Designing a minibinder against a Rhodococcus ArsR family regulator

An arginine stands out at this site on the target, an ArsR family transcriptional regulator from Rhodococcus. It offers both hydrogen bonds and a long side chain to rest against, beside a leucine-rich surface bordered by glutamates.

Target sequence: MHGFEVLADPVRRRILELLAGGAQTAGEIVAVIGREFSISQPAVSQHLKILRDQRFTVVHKDGTRRYYELDPAVLVELEGWLAGLHPPVLAALEALETEIARGKRERRSRDVVPPTIRRPDERRRSS

Starting binder sequence: MKITKEDRKEMYQLIKDYEEGKKLKYSKEEALKIAQEIAKELAKEDEDLVLWLKILILVYKLKNS

Here is the predicted structure of the unmutated complex.
Amino acid sequence: MHGFEVLADPVRRRILELLAGGAQTAGEIVAVIGREFSISQPAVSQHLKILRDQRFTVVHKDGTRRYYELDPAVLVELEGWLAGLHPPVLAALEALETEIARGKRERRSRDVVPPTIRRPDERRRSS
Amino acid sequence: MKITKEDRKEMYQLIKDYEEGKKLKYSKEEALKIAQEIAKELAKEDEDLVLWLKILILVYKLKNS
């Protein structure tokens, strides 16, 4: 599975955002992500397996608990790849990534998913 | 959701300043909170994968430095 295919899933992106803020137990991730996306524990665990297998996370076992940590190395590689790469390669990968992640409707160009995010309205401006 | 143009400008400047070793206009805790909030919104409805990646890397570095 290519790194961009991993990031095409919004559940996996949200898991990585959570882990960027600090290590989490599997139970903590399941609770937060399962509730936010209304998905089962096995579904969250499958996402965690993909992230681990694709090197986005590392896992520590502490007796009865598994702690997940973000490994930024793959993110750094992908970020550099996206920010400075030659157009033909980037275009080909964008097309492939879109196809793989969105239900495999072949030959489909990019789906436009309307973003719906409330504006971040908290700024520290007091000084 | 759309992150405002000003939010994006601020995040790119924060990332640039951090990468260059400059003093940030925010405390470490403030910078971390701002970065985490924006990354959280981008993660759900990402229109800017490059910025999302840069922010995640920044958050990780701030937490571990």

The binder has 65 residues and three helices. Initially, helix 2 meets that arginine, target Arg13, while helix 3 covers the leucines. All structures and outcomes here are model predictions, untested by experiment. Each variant mutates the incumbent, the best binder so far.

1. Binder Leu53, in helix 3, rests against target Leu75, Leu78 and Glu79, while Glu10 in helix 1 has no steady contact. What follows from Glu10 to Val with Leu53 to Arg? Result: Predicted affinity decreases sharply, and no reliable pose emerges. Placing a charge among leucines is a likely cause, though the mutations are not separated.

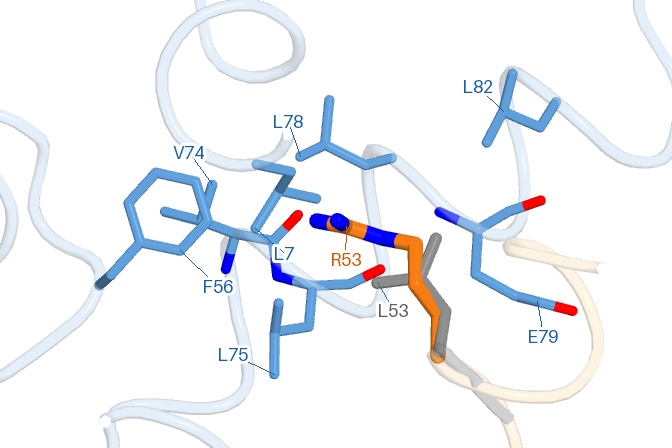
Leu53 to Arg is overlaid on the earlier pose, with the old side chain gray, the new one orange, and target residues including Leu75, Leu78 and Glu79 blue. These views use one predicted model apiece and draw its polar contacts as dashes; a bond that most other predictions lack is treated as absent in the text.

2. How does Leu53 to His fare at the same patch, alongside Glu45 to Tyr at a loop position with no regular partner? Result: The variant ranks far worse and cannot be placed with confidence. Polar histidine may be a poor substitute for leucine on this oily surface.

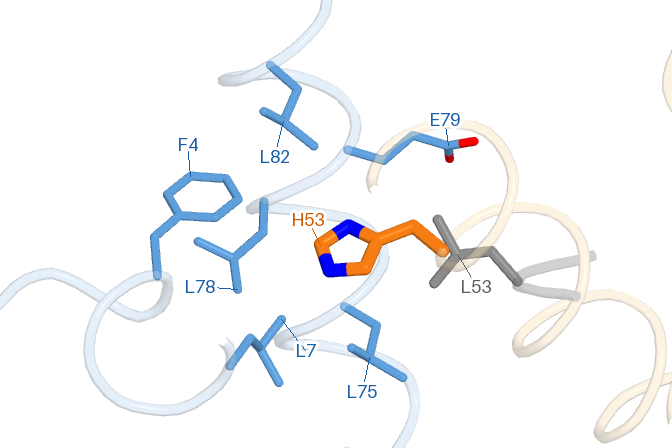
Leu53 to His is shown with target Leu75, Leu78 and Glu79.

3. Binder Glu10 and the loop residues Lys2 and Glu47 all lack steady target contacts. What do Lys2 to Val, Glu10 to Ser and Glu47 to Leu do? Result: They are predicted to diminish binding greatly, leaving the pose uncertain. The contacts do not explain this.

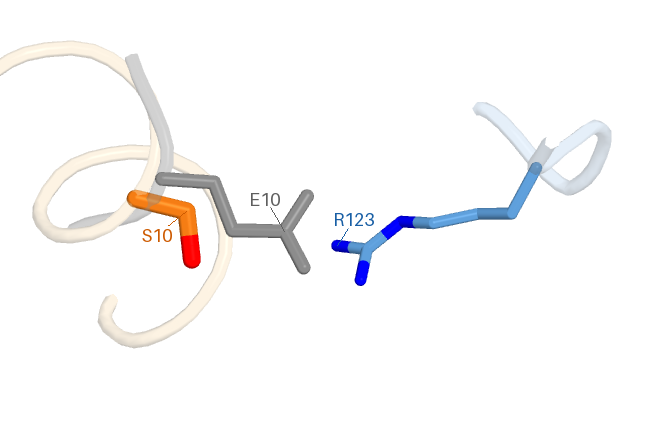
Glu10 to Ser is overlaid on the earlier pose with target Arg123.

4. Binder Lys40, in helix 2, lies against the like-charged target Arg14, and Lys54 in helix 3 forms a salt bridge with target Glu79. What about Lys40 to Leu with Lys54 to Gln? Result: The pair is computed to be highly unfavorable, with no dependable pose. A possible repulsion and an attraction are removed together, so their effects cannot be separated.

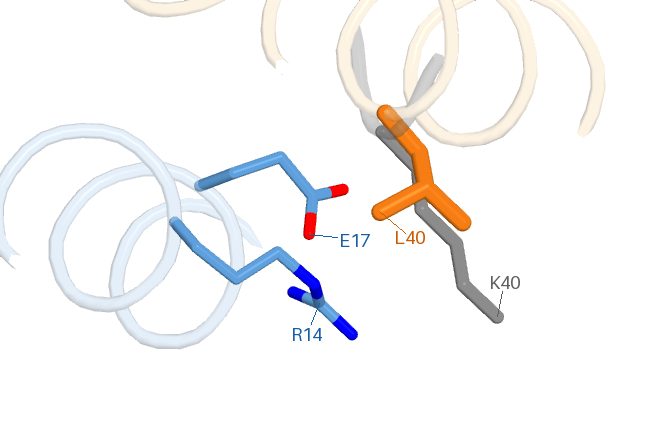
Lys40 to Leu is overlaid on the earlier pose beside target Arg14 and Glu17.

5. Binder loop residue Asp46 only grazes target Arg13. What happens when Asp46 to Asn accompanies Lys54 to His, at the bridge to target Glu79? Result: Predicted affinity increases, and this becomes the incumbent. Asn46 hydrogen-bonds to target Arg13, and His54 meets target Leu82 and Val89. The pose shifts, giving binder Lys5 a salt bridge to target Glu99 while helix 3 loses some leucine contacts. The new polar links may outweigh those losses.

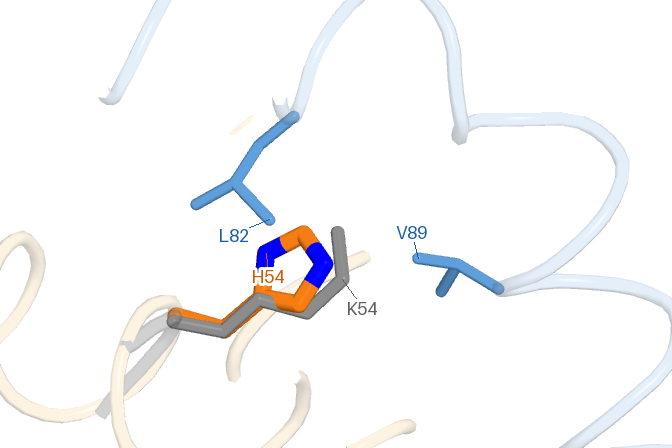
Lys54 to His appears with target Leu82 and Val89, the old binder overlaid on the new pose.

6. Binder Ala43, in helix 2, touches target Arg13 and Arg14 and makes a backbone hydrogen bond to the former; Leu58 in helix 3 has no steady partner. How do Ala43 to Gly and Leu58 to Phe compare with the incumbent? Result: They rank far worse. In a different pose, Gly43 loses contact and Phe58 lies against target Leu7, Arg13, Leu16 and Glu17. The new ring may compete for the patch that binder Trp52 occupies in the starting design.

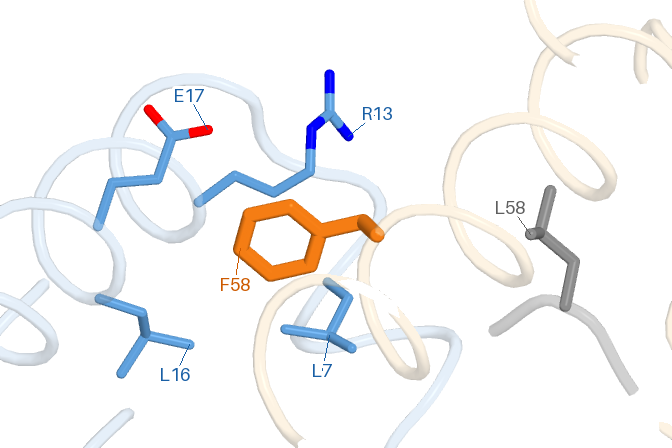
Leu58 to Phe appears with target Leu7, Arg13, Leu16 and Glu17, the old binder overlaid on the new pose.

7. Binder Lys16 in helix 1 brushes target Leu90 and Leu93; in helix 2, Leu42 brushes target Arg13 and Ile34 has no stable contact. What if all three become Gln? Result: Predicted affinity decreases steeply, and the model settles on no pose. Losing two hydrophobic side chains might weaken the binder's own fold.

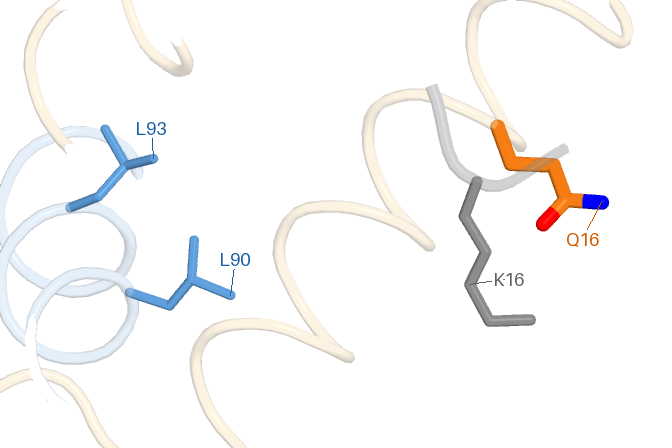
Lys16 to Gln is shown with target Leu90 and Leu93.

8. In binder helix 3, Ile57 touches target Glu79 and Val59 touches target Ala20; Asp7 in helix 1 has no regular partner. What comes of Asp7 to Glu, Ile57 to Leu and Val59 to Ile? Result: The variant ranks worse. Both contacts persist, Leu57 adds target Val76, and Glu7 stays free. Among changes elsewhere, binder Leu53, His54 and Tyr60 each lose a target leucine, suggesting that the new shapes reseat the helix.

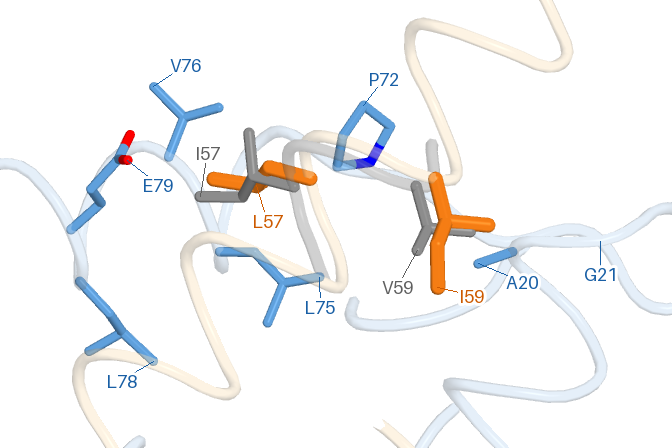
Ile57 to Leu and Val59 to Ile are shown with target Ala20, Val76 and Glu79.

9. Binder Glu19 in helix 1 lacks a steady contact, while Ala43 and Glu45 make backbone hydrogen bonds to target Arg13. What is the effect of Glu19 to Arg, Ala43 to Gly and Glu45 to Ser? Result: The set is predicted to boost binding greatly and is carried forward. Arg19 forms a salt bridge with target Glu79, and both backbone bonds survive. As the pose shifts, binder Trp52 gains a hydrogen bond to target Glu17, though Lys5 loses its bridge. The new charge pair plausibly helps, but no mutation is isolated.

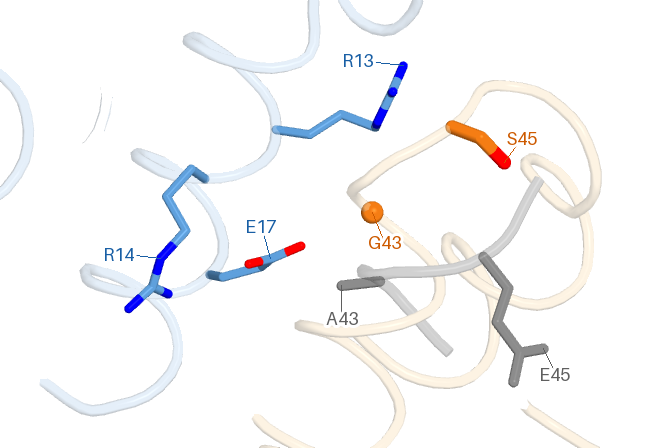
Ala43 to Gly and Glu45 to Ser appear with target Arg13, Arg14 and Glu17.

10. In binder helix 1, Gln13 lightly touches target Leu96 and Ile100, and Asp7 has no steady partner. How do Asp7 to Glu and Gln13 to Pro fare? Result: They are computed to be strongly unfavorable. The pose moves, and neither new residue holds a contact. Proline, lacking a backbone amide hydrogen, probably disrupts the helix.

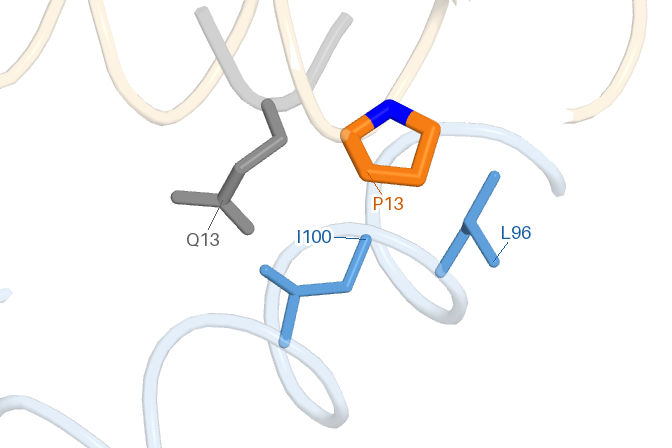
Gln13 to Pro is shown with target Leu96 and Ile100.

11. Binder loop residue Tyr26 leans on target Ile117. What does Tyr26 to Phe do together with Gln13 to Lys, near target Leu96 and Ile100? Result: Predicted affinity decreases. In a shifted pose, Lys13 meets target Ile100 and binder Asn46 reaches target Ala8, but Phe26 loses its contact. That loss may outweigh the gains.

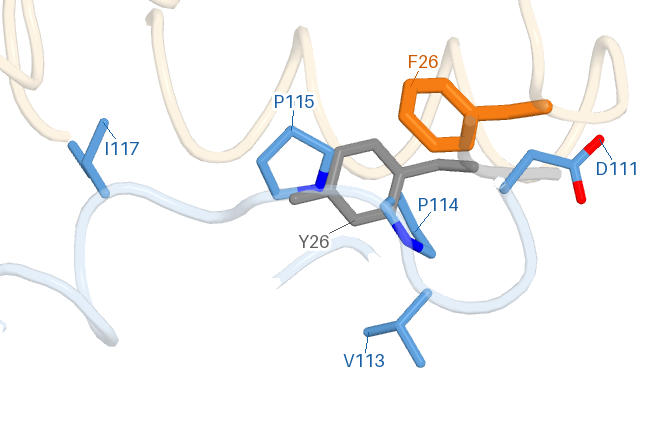
Tyr26 to Phe is shown with target Pro114, Pro115 and Ile117.

12. Binder Leu53 now contacts target Phe4, Leu75, Leu78 and Glu79, while nearby Ile55 has no lasting contact. What about Leu53 to Ile with Ile55 to Thr? Result: The variant ranks better and becomes the incumbent. Ile53 sits against target Phe4 and Leu7, Thr55 stays off the target, and a shift brings binder Ile38 onto target Ile117. Isoleucine may offer a better shape while remaining nonpolar, although Thr55 could contribute.

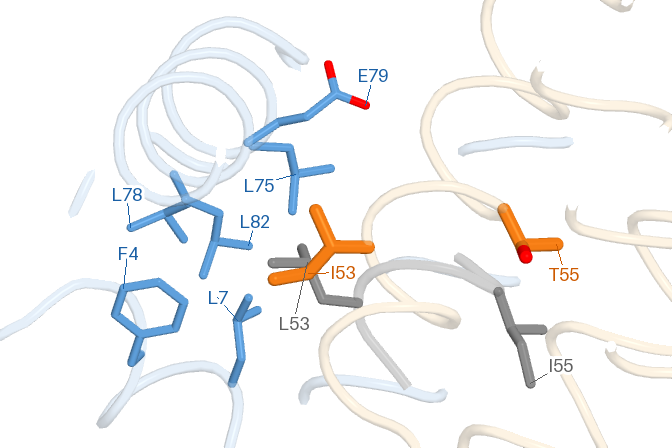
Leu53 to Ile and Ile55 to Thr appear with target Phe4, Leu7, Leu75 and Leu78.

13. Binder Leu56, in helix 3, nestles among target Leu16, Glu17, Ala20 and Leu75. Val59 also meets target Ala20, and Glu37 in helix 2 skims target Ile117 and Arg118. What follows from Glu37 to Val, Leu56 to Phe and Val59 to Ala? Result: The variant is less likely to bind, by the model. Phe56 adds target Leu70, but Val37 and Ala59 hold no contact and the pose shifts. Alanine may be too short to reach, and the larger ring may displace its neighbors.

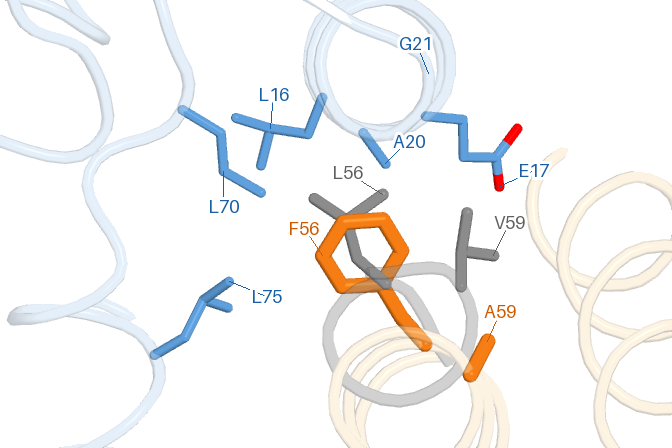
Leu56 to Phe and Val59 to Ala appear with target Leu16, Ala20, Leu70 and Leu75.

14. Binder Trp52, in helix 3, covers target Leu7, Arg13, Leu16 and Glu17, hydrogen-bonding to the last; Ala35 in helix 2 has no steady partner. How do Ala35 to Phe and Trp52 to Phe rank? Result: They rank far worse. Phe52 retains only target Arg13, Phe35 finds no partner, and binder Ser45 loses its backbone bond. The smaller ring at 52, without the indole hydrogen-bond donor, is the likely cause.

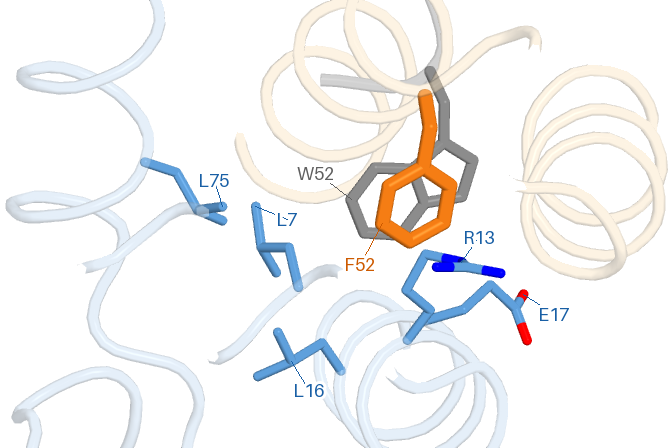
Trp52 to Phe is shown with target Leu7, Arg13, Leu16 and Glu17.

15. Binder Tyr12, in helix 1, lies on target Leu93 and Leu96. In the loops, Ser45 bonds through its backbone to target Arg13, and Lys25 has no regular contact. What do Tyr12 to Leu, Lys25 to Leu and Ser45 to Asp do? Result: They are predicted to diminish binding severely, and no trustworthy pose remains. Losing the aromatic surface or disturbing the loop could each contribute.

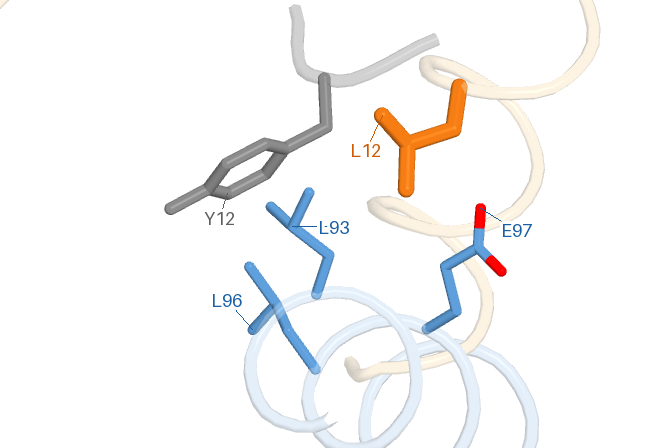
Tyr12 to Leu is overlaid on the earlier pose with target Leu93, Leu96 and Glu97.

16. With binder Tyr12 on those same leucines and Gly43 backbone-bonded to target Arg13, what if both become Val? Result: Predicted affinity decreases greatly. Val43 keeps the bond and adds contact with target Arg13 and Arg14, but Val12 trades the leucines for target Glu97, and binder Ile38 leaves target Ile117. Valine may be too small at 12, too bulky at 43, or both.

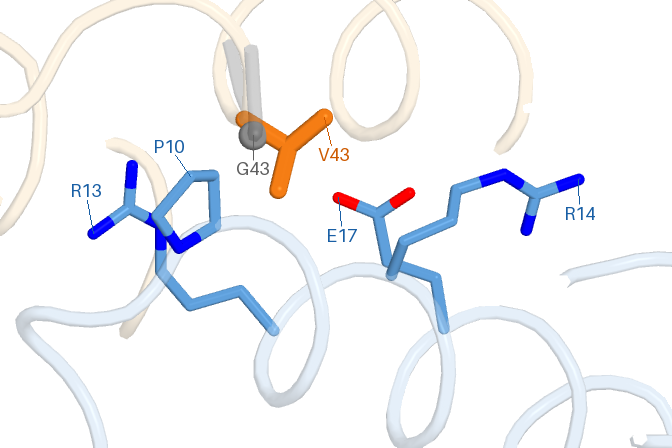
Gly43 to Val is shown with target Pro10, Arg13 and Arg14.

17. In the incumbent, binder Lys5 in helix 1 again forms a salt bridge with target Glu99, while Lys25 remains unpartnered. What comes of Lys5 to Glu with Lys25 to Arg? Result: Predicted affinity is essentially unchanged, and the incumbent stays. Neither new residue holds a contact, and binder Tyr12 leaves target Leu96. The bridge appears dispensable, perhaps because water screens it.

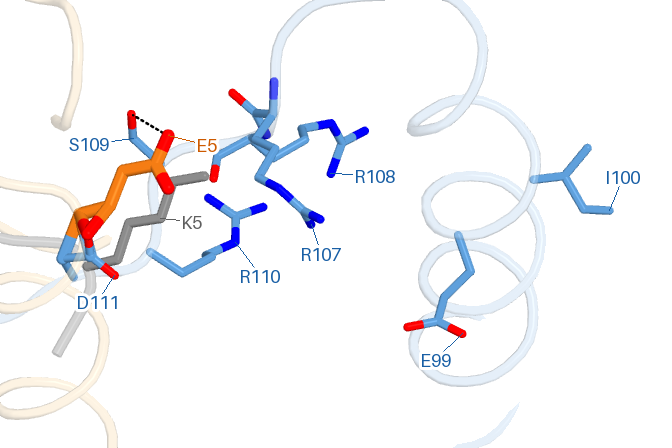
Lys5 to Glu is shown with target Glu99, Ile100 and Arg107.

18. Binder Lys9 in helix 1 touches target Ile100, while Trp52 and Leu56 share target Leu16 and Glu17. How do Lys9 to Leu, Trp52 to Tyr and Leu56 to Lys fare? Result: The combination is computed to be very unfavorable and yields no reliable placement. Replacing the indole while adding a charge beside it probably spoils the hydrophobic center of the interface.

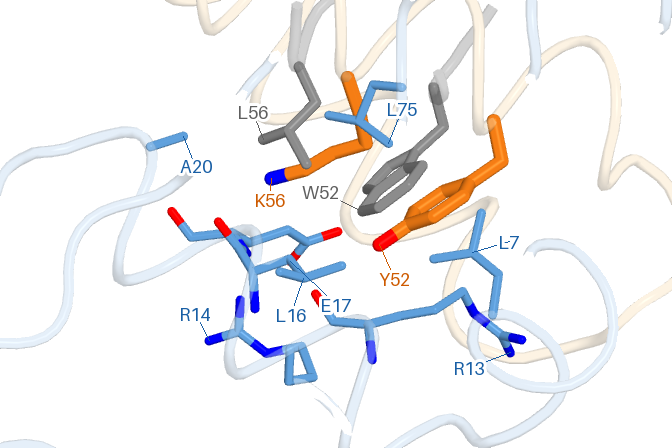
Trp52 to Tyr and Leu56 to Lys appear with target Leu7, Leu16, Glu17 and Leu75.

19. Binder Asn46 hydrogen-bonds to target Arg13; in helix 2, Ile34 now touches target Pro115 and Glu30 has no steady contact. What about Glu30 to Trp, Ile34 to Tyr and Asn46 to Ile? Result: By the model, this variant is far less likely to bind, and its pose is unresolved. An isoleucine side chain cannot accept a hydrogen bond, which may matter, as may the added aromatic bulk.

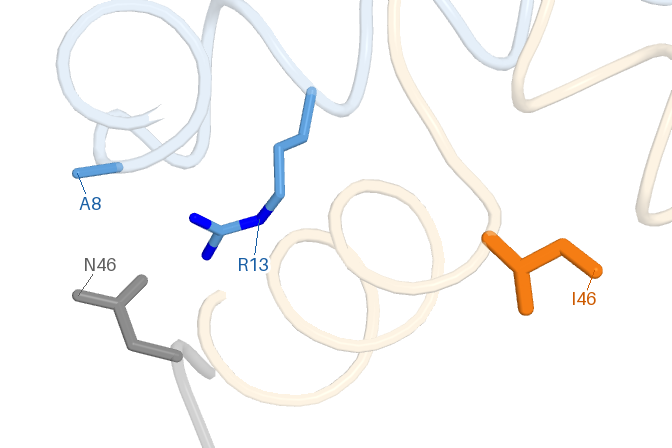
Asn46 to Ile is overlaid on the earlier pose with target Ala8 and Arg13.

The best design overall is variant 12, which ranks far better than the start and has a confidently predicted interface. It carries Glu19 to Arg, Ala43 to Gly, Glu45 to Ser, Asp46 to Asn, Leu53 to Ile, Lys54 to His and Ile55 to Thr.

Final binder sequence: MKITKEDRKEMYQLIKDYREGKKLKYSKEEALKIAQEIAKELGKSNEDLVLWIHTLILVYKLKNS

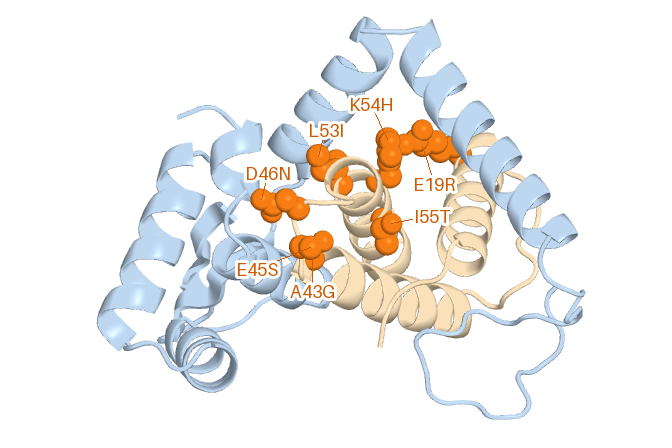
The whole final complex shows the target in pale blue and the binder in pale orange, with side chains that differ from the start as orange spheres.

The predictions favor a binder with a nonpolar face on helix 3. Trp52 spans target Leu7, Arg13 and Leu16 and donates a hydrogen bond to target Glu17, while Ile53 meets target Phe4 and Leu7. The aliphatic Leu56, Ile57 and Val59 continue that face across target Ala20, Leu75 and Val76.

Around this center, the predictions favor polar partners for two target charges. Target Arg13 takes hydrogen bonds with binder Asn46 and the backbones of Gly43 and Ser45, and target Glu79 pairs with binder Arg19 and His54. Farther out, binder Tyr12 lays an aromatic ring on target Leu93 and Leu96, and binder Tyr26, Ile34 and Ile38 meet the target loop bearing Pro115 and Ile117.

The model disfavors variants with charged or polar residues at binder positions 53 or 56, smaller rings at 52, aliphatic replacements at 12, phenylalanine at 58 or proline within helix 1. Because every variant combines mutations, each of these preferences remains an inference.